# A minibinder against the response regulator PhoP

The target is PhoP, an OmpR-family response regulator from a bacterial two-component system that controls alkaline phosphatase synthesis. The site combines arginine-rich helices with a loop that carries exposed aromatic side chains.

Target sequence: MFNILILAEENDKTRELKNRLSREGYVCTLTPPGNEPEKIAAQQAPRLVVLDVGPDGEIPTLDTSSDGKGPMIIAVAFRPRMQELATRDDITDFVLKPFDVDELLTRIRRLAARAKATPPSDIITAGDLIIDTARCEVSLGGSPVELTFREYELLKFLASNRGRVFSREVLLNKVWGYEYFGGDRTVDVHVRRLRSKIEESGQIYVETVRNIGYRFKRVI

Starting binder sequence: SRERERRLRELREKAKEAGRVFEELPEVISSEDLEELDELLWLVGLAHKQAGRARSEREFEEYVAFFEREYDRFMEKAREVRRKLAAQ

In silico complex, binder last:
């Protein structure tokens, strides 16, 4: 769900931090930074990084993406490094060493709360509908929705391409695959079953575009 | 080969028949039955594709056997679903 990378040497305090974050439901990894911490961050693609900044040397740049969607970064550093950290636009927050685990947890929680306004790449939201693509789970108004595998795949495809109209032929190809021998009615049946499961309250998510196909509604 | 091509055409016609059977089923079927039929039909199509890409006679025969098994399972399930709906 919300994954956290602790780039630091393992010791009693960093283990305590990891353990407490894990108990709060975060997916949390503790990894020494090594010589190329930016590669570790790129491989793990965390939403938040706790970066242990050494007493000297360069402060690594972990946001190398061209789309500006790098992780939030909390730097943990000694006081002499604070002025340097303050000039960095890619660093979200910082804490003085030796750090207090409760303070750091509080700052992490505050950043995680702010991130709710920007959905993670594995979560698709539309009104009350939440699609967790990492877990293949769907909920509506906080309650789970049971979908067949194909109903889920159809929903995910449409919601990932919000506002675009897809013909039945394209939906068969993209959701079932070109080696599938079912036809257009297969798509219609699945759309109807999907609607019956997510539109029971009257909220429209999937629109029929007459004589063309189907789309996921752009604005809920 | 000619024989392999003929057998591949036979598999394709069977897969098309299964597709038509699925398309003709009533829309009011349980989620469990729909999921099973959809999965079996998908496996039939995959087996046909893999038989066409087989690199040896042994590999080809393995995929044909797999195709026939999944096709038979699909058709049996489709008949079961029809009987269930007719009894309602």

All structures and binding outcomes here are computed, not measured.

The binder is a helical protein of 88 residues, so every residue numbered above 88 belongs to the target. Its first helix meets target Phe181, Arg185 and Thr186, the following loop passes Arg193, and its second helix lies against Arg150 and Tyr180. Each mutant is made from, and compared with, the best design so far, called the template.

## The second helix and its approach

With Ser30 to Gln, Ser31 to Glu and Lys49 to Asp in place, the binder is predicted to bind better. At the start of the second helix, Ser31 hydrogen-bonds to target Arg193, whereas Glu31 rests on Thr148 and forms a salt bridge with Lys197, despite the like charge of nearby Glu151. Loop position 30 still grazes Arg193, and position 49 still lies against Glu179. The new ion pair may explain the gain, but no mutation is tested alone. This mutant becomes the template.

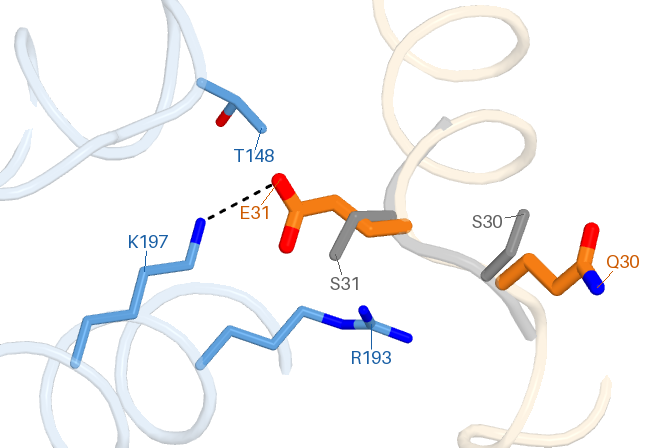
Ser31 to Glu and Ser30 to Gln near target Thr148, Arg193 and Lys197, with old side chains gray, new ones orange and target residues blue. These views use one predicted model apiece and draw its polar contacts as dashes; the discussion ignores those that don't recur across predictions.

For Leu41 to Trp, His48 to Trp and Asp49 to Thr, predicted binding is sharply down. Along the second helix, Leu41 sits against target Tyr180 and Phe181, His48 brushes Phe181, and Asp49 meets Glu179. The mutant cannot be placed reliably on the target, perhaps because two indole rings crowd the aromatic loop.

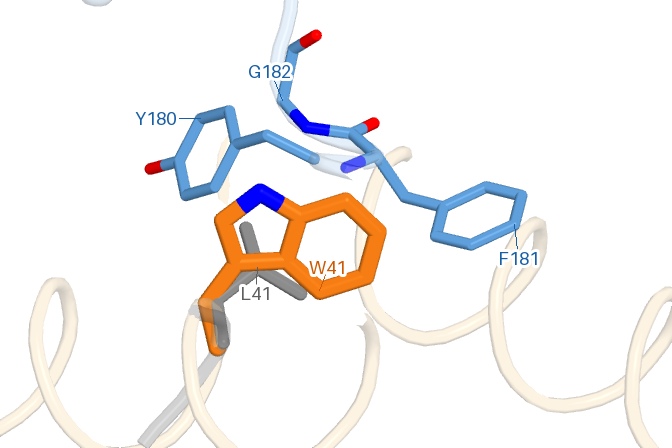
Leu41 to Trp, overlaid on the template pose beside target Tyr180, Phe181 and Gly182.

Introducing Leu34 to Lys and Asp49 to Gln greatly lowers the computed affinity. Leu34 presents a nonpolar surface to target Val189, His190 and Arg193. Lysine would bring positive charge close to that arginine, although no dependable structure emerges to confirm this and Gln49 may contribute.

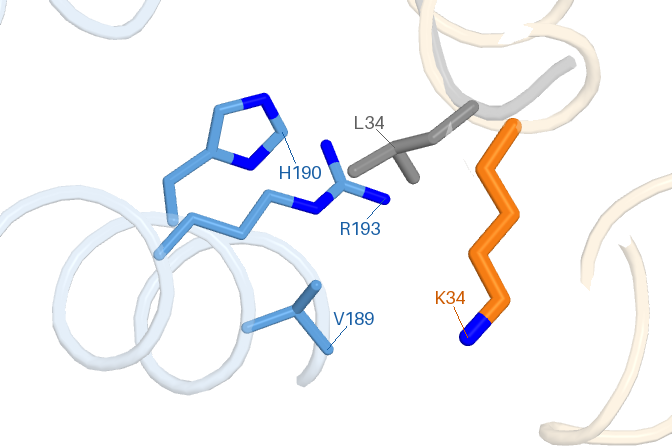
Leu34 to Lys beside target Val189, His190 and Arg193.

Following Asp38 to Gly, predicted affinity falls far below that of the template. From the second helix, Asp38 forms a salt bridge with target Arg150 and hydrogen bonds with Trp176 and Tyr180. Glycine removes the carboxylate and also tends to loosen helices, either of which could explain why the binding mode becomes uncertain.

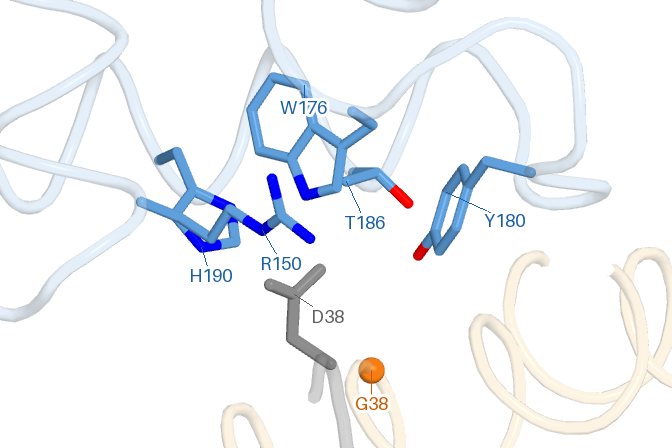
Asp38 to Gly among target residues including Arg150, Trp176 and Tyr180.

## The helical faces and their connecting loop

The mutant carrying Phe22 to Val, Ile29 to Arg and Glu70 to Asn trails the template in modelled binding. In the template, Phe22 of the first helix leans on target Thr186, the Ile29 backbone hydrogen-bonds to Arg193, and Glu70 of the third helix has no lasting contact. The mutant's placement is unresolved. A shorter side chain at 22 and a positive charge near Arg193 are both possible causes.

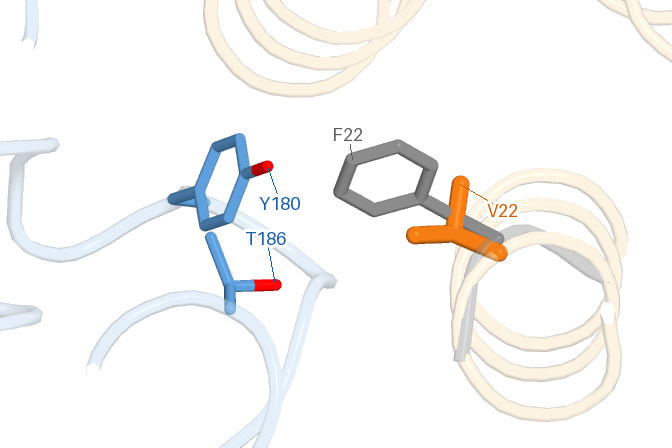
Phe22 to Val, overlaid on the template pose near target Tyr180 and Thr186.

Upon mutation of Leu34 to Ser, Glu39 to Asp and Asp49 to Glu, the complex is expected to form less readily. Glu39 only skims target Arg150, and both acid exchanges preserve charge. Suspicion therefore falls on small, polar serine, a poor substitute for leucine against Val189, His190 and Arg193, though there is no trustworthy pose to inspect.

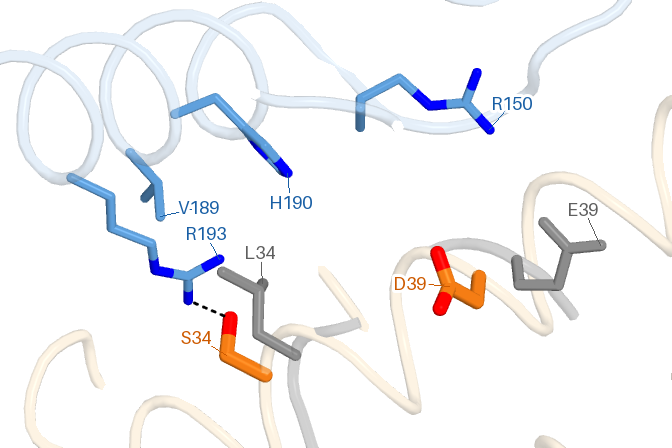
Leu34 to Ser and Glu39 to Asp with target Arg150, Val189, His190 and Arg193.

With Glu27 to Arg in place, the binder is predicted to bind much worse. Glu27, at the end of the first helix, touches target Val189, pairs with Arg192 and makes a backbone hydrogen bond to Arg193. Reversing its charge probably sets up repulsion with this basic patch, and the binder no longer finds a well-defined position.

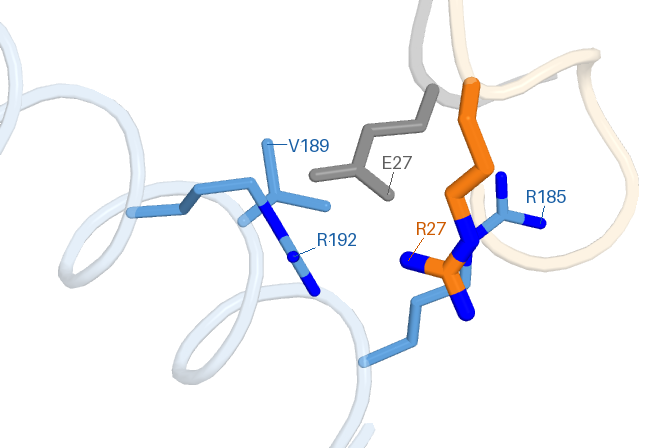
Glu27 to Arg, overlaid on the template pose near target Arg185, Val189 and Arg192.

For Gly45 to Tyr, computed binding is steeply down. Gly45, in the second helix, lies just within reach of target Glu179 and Phe181. The mutant yields no convincing complex, which suggests that this gap has no room for a phenol ring.

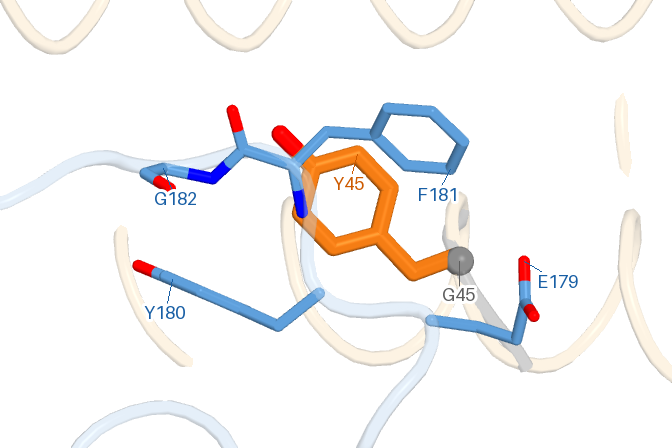
Gly45 to Tyr, overlaid on the template pose against target Glu179 through Gly182.

Introducing Pro26 to Ala raises the predicted affinity. Near the end of the first helix, Pro26 lightly touches target Arg185, while Ala26 lightly touches Val189 and Arg193. Neighbouring Glu27 gains contact with Arg185 and loses its salt bridge to Arg192. These contacts do not readily explain the gain, but alanine restores a backbone amide hydrogen and may let the helix finish more regularly. Ala26 joins the template.

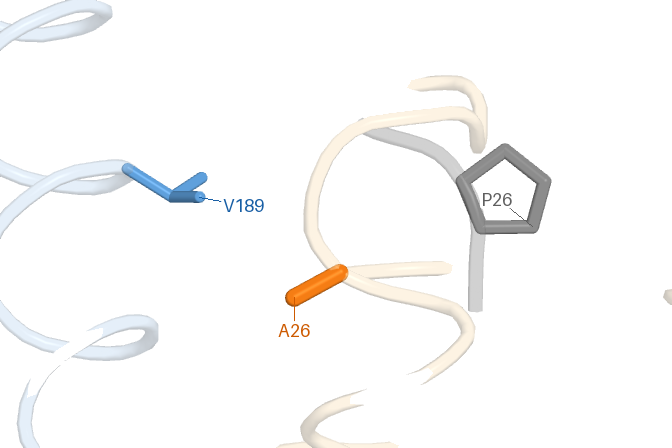
Pro26 to Ala near target Val189, with the old binder overlaid on the new pose.

After Leu34 to Asp, Glu35 to Phe and Leu41 to Met, modelled affinity drops greatly. These second-helix positions meet target Val189 and Arg193, Thr148, and the Tyr180–Phe181 pair, respectively, and the new contacts cannot be assigned. The loss fits a need for nonpolar bulk at 34, although position 34 is again not changed alone.

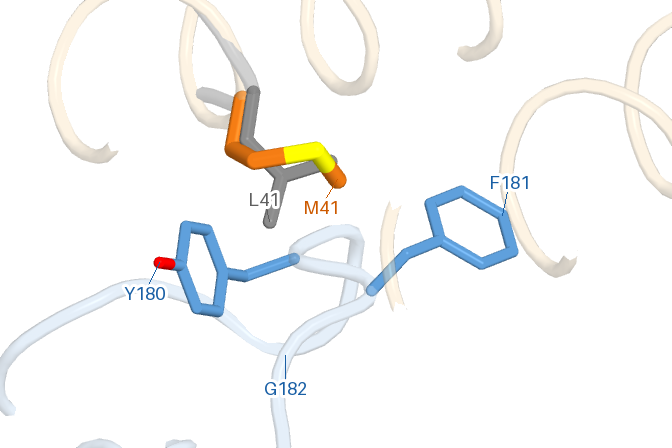
Leu41 to Met, overlaid on the template pose beside target Tyr180, Phe181 and Gly182.

Predicted binding by the Ile29 to Ala mutant falls far short of the template's. The loop keeps its backbone hydrogen bond to target Arg193, Ala26 gains one, and Glu27 regains Arg192. Farther away, however, Glu23 loses its hydrogen bonds to the Arg185 backbone and to Thr186. Isoleucine may brace the loop and so hold the first helix in position: a side chain can matter even when the residue binds through its backbone.

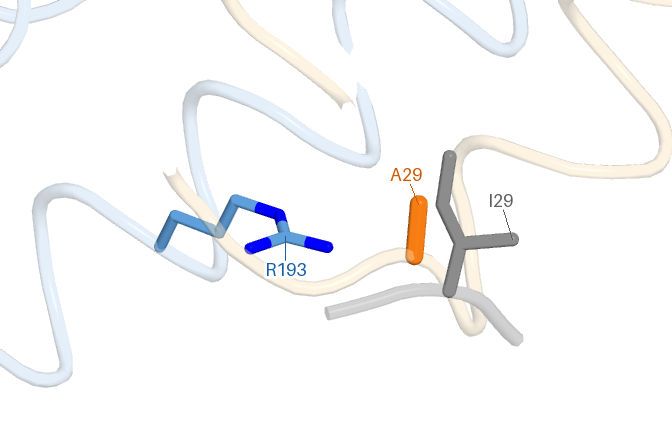
Ile29 to Ala beside target Arg193.

Upon mutation of Phe22 to Leu and Glu35 to Asp, the complex is predicted to form about as readily as before. Leu22 only grazes target Tyr180 and Thr186, where phenylalanine rests on the threonine. Asp35 retains the Thr148 contact, and Asp38 gains packing against Tyr180. These conservative changes seem tolerated, but are not carried forward.

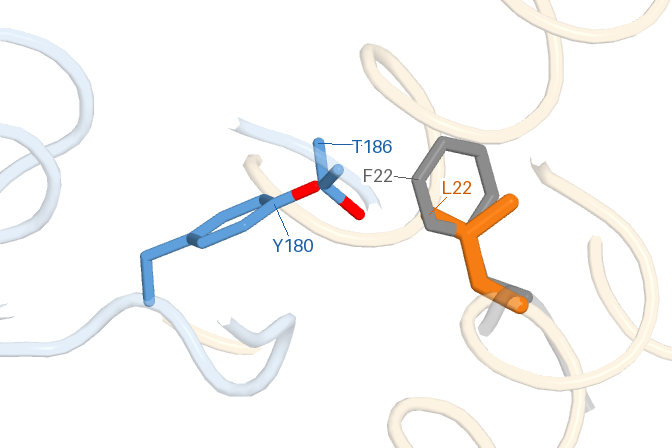
Phe22 to Leu near target Tyr180 and Thr186.

## Around the aromatic loop and the basic patch

With Ile29 to Met, Glu35 to Gln and Leu41 to Phe in place, the binder is expected to bind much worse. The mutations alter the loop beside target Arg193, neutralize the residue on Thr148 and put a rigid ring against Tyr180 and Phe181. Crowding at 41 or lost bracing at 29 is plausible, but without a reliable structure the cause stays open.

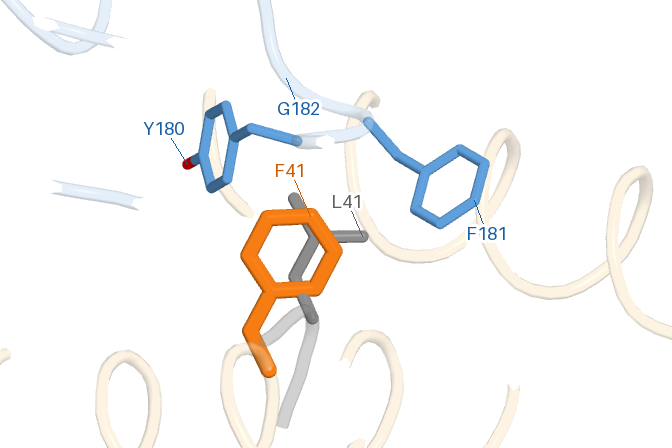
Leu41 to Phe beside target Tyr180, Phe181 and Gly182.

For Ala15 to Leu, Glu32 to Arg and Trp42 to Glu, predicted binding is far down. Ala15 of the first helix sits against target Phe181, and Glu32 makes no persistent contact. Trp42 of the second helix lies on Tyr180 and hydrogen-bonds to the Trp176 backbone. No clear binding mode remains. Leucine may be too large at 15, or glutamate may cover Tyr180 poorly.

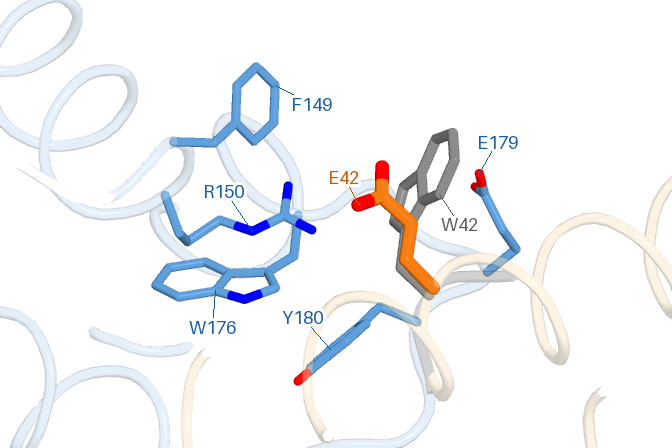
Trp42 to Glu, overlaid on the template pose near target Arg150, Trp176, Glu179 and Tyr180.

Introducing Glu31 to Asp and Trp42 to Arg greatly increases the computed affinity. The shorter Asp31 forms salt bridges with both target Arg193 and Lys197, where glutamate pairs only with the lysine, and it remains by Thr148 and Glu151. Arg42 gives up the Trp176 hydrogen bond but still covers Tyr180, despite nearby Arg150. Elsewhere, Phe22 moves from Thr186 to His190, the Ala26 backbone bonds to Arg193, and Glu27 recovers Arg192. Better charge pairing is a likely reason, though the two mutations cannot be credited separately. Both enter the template.

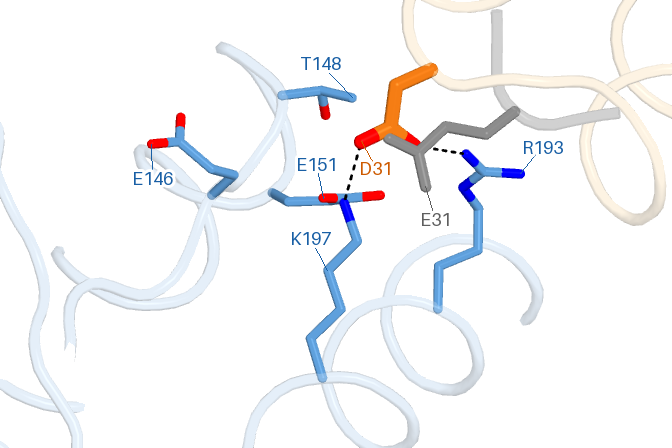
Glu31 to Asp among target Thr148, Glu151, Arg193 and Lys197.

Following Ala15 to Pro, predicted affinity decreases. Pro15 still touches target Phe181, but Lys16 loses contact with that ring and Asp38 no longer nestles against Arg150. Proline probably distorts the middle of the first helix.

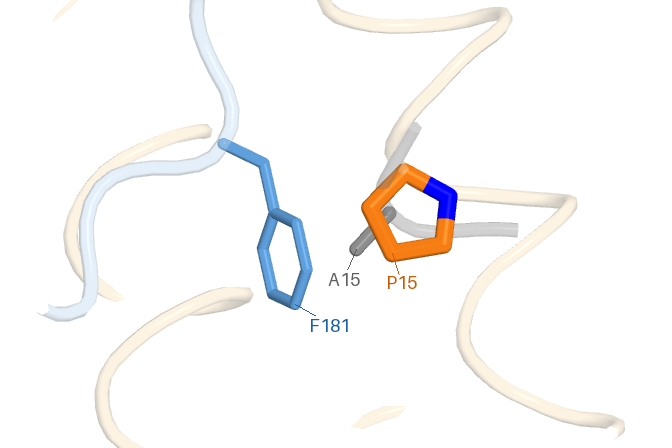
Ala15 to Pro against target Phe181.

## The interface as a whole

The best design carries Pro26 to Ala, Ser30 to Gln, Ser31 to Asp, Trp42 to Arg and Lys49 to Asp. It is predicted to bind far better than the starting binder, through a confidently modelled interface.

Final binder sequence: SRERERRLRELREKAKEAGRVFEELAEVIQDEDLEELDELLRLVGLAHDQAGRARSEREFEEYVAFFEREYDRFMEKAREVRRKLAAQ

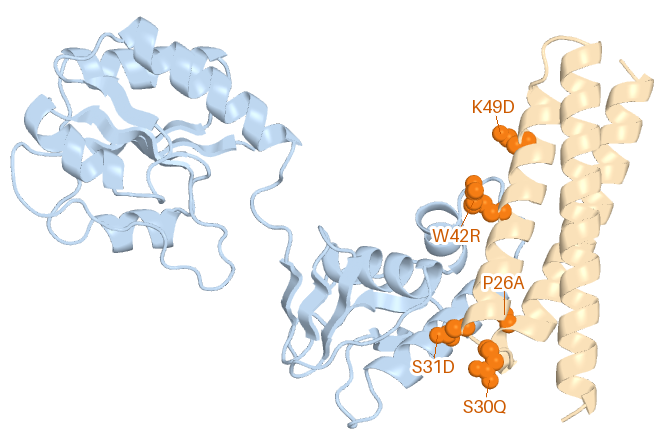
The final complex, with the target pale blue, the binder pale orange and side chains that differ from the start as orange spheres.

The predictions favor acidic side chains facing the target's basic ones: Glu27 at Arg185 and Arg192, Asp31 at Arg193 and Lys197, and Asp38 at Arg150. Glu23 adds hydrogen bonds around Thr186, while the backbone at 26 and 29 holds Arg193. There, alanine is preferred to proline at 26, and isoleucine to alanine at 29.

Toward the target's aromatic loop, they favor a close fit, with small Ala15 and Gly45 and a long side chain such as Arg42 over Tyr180. Leucine appears suitable at 41, and at 34 beside Arg193, though the evidence for 31, 34, 41 and 42 comes only from combined mutations. The changes to avoid are positive charge at 27, loss of the acid at 38, a bulky ring at 45, proline in the first helix and, less certainly, polar residues at 34 or aromatic ones at 41.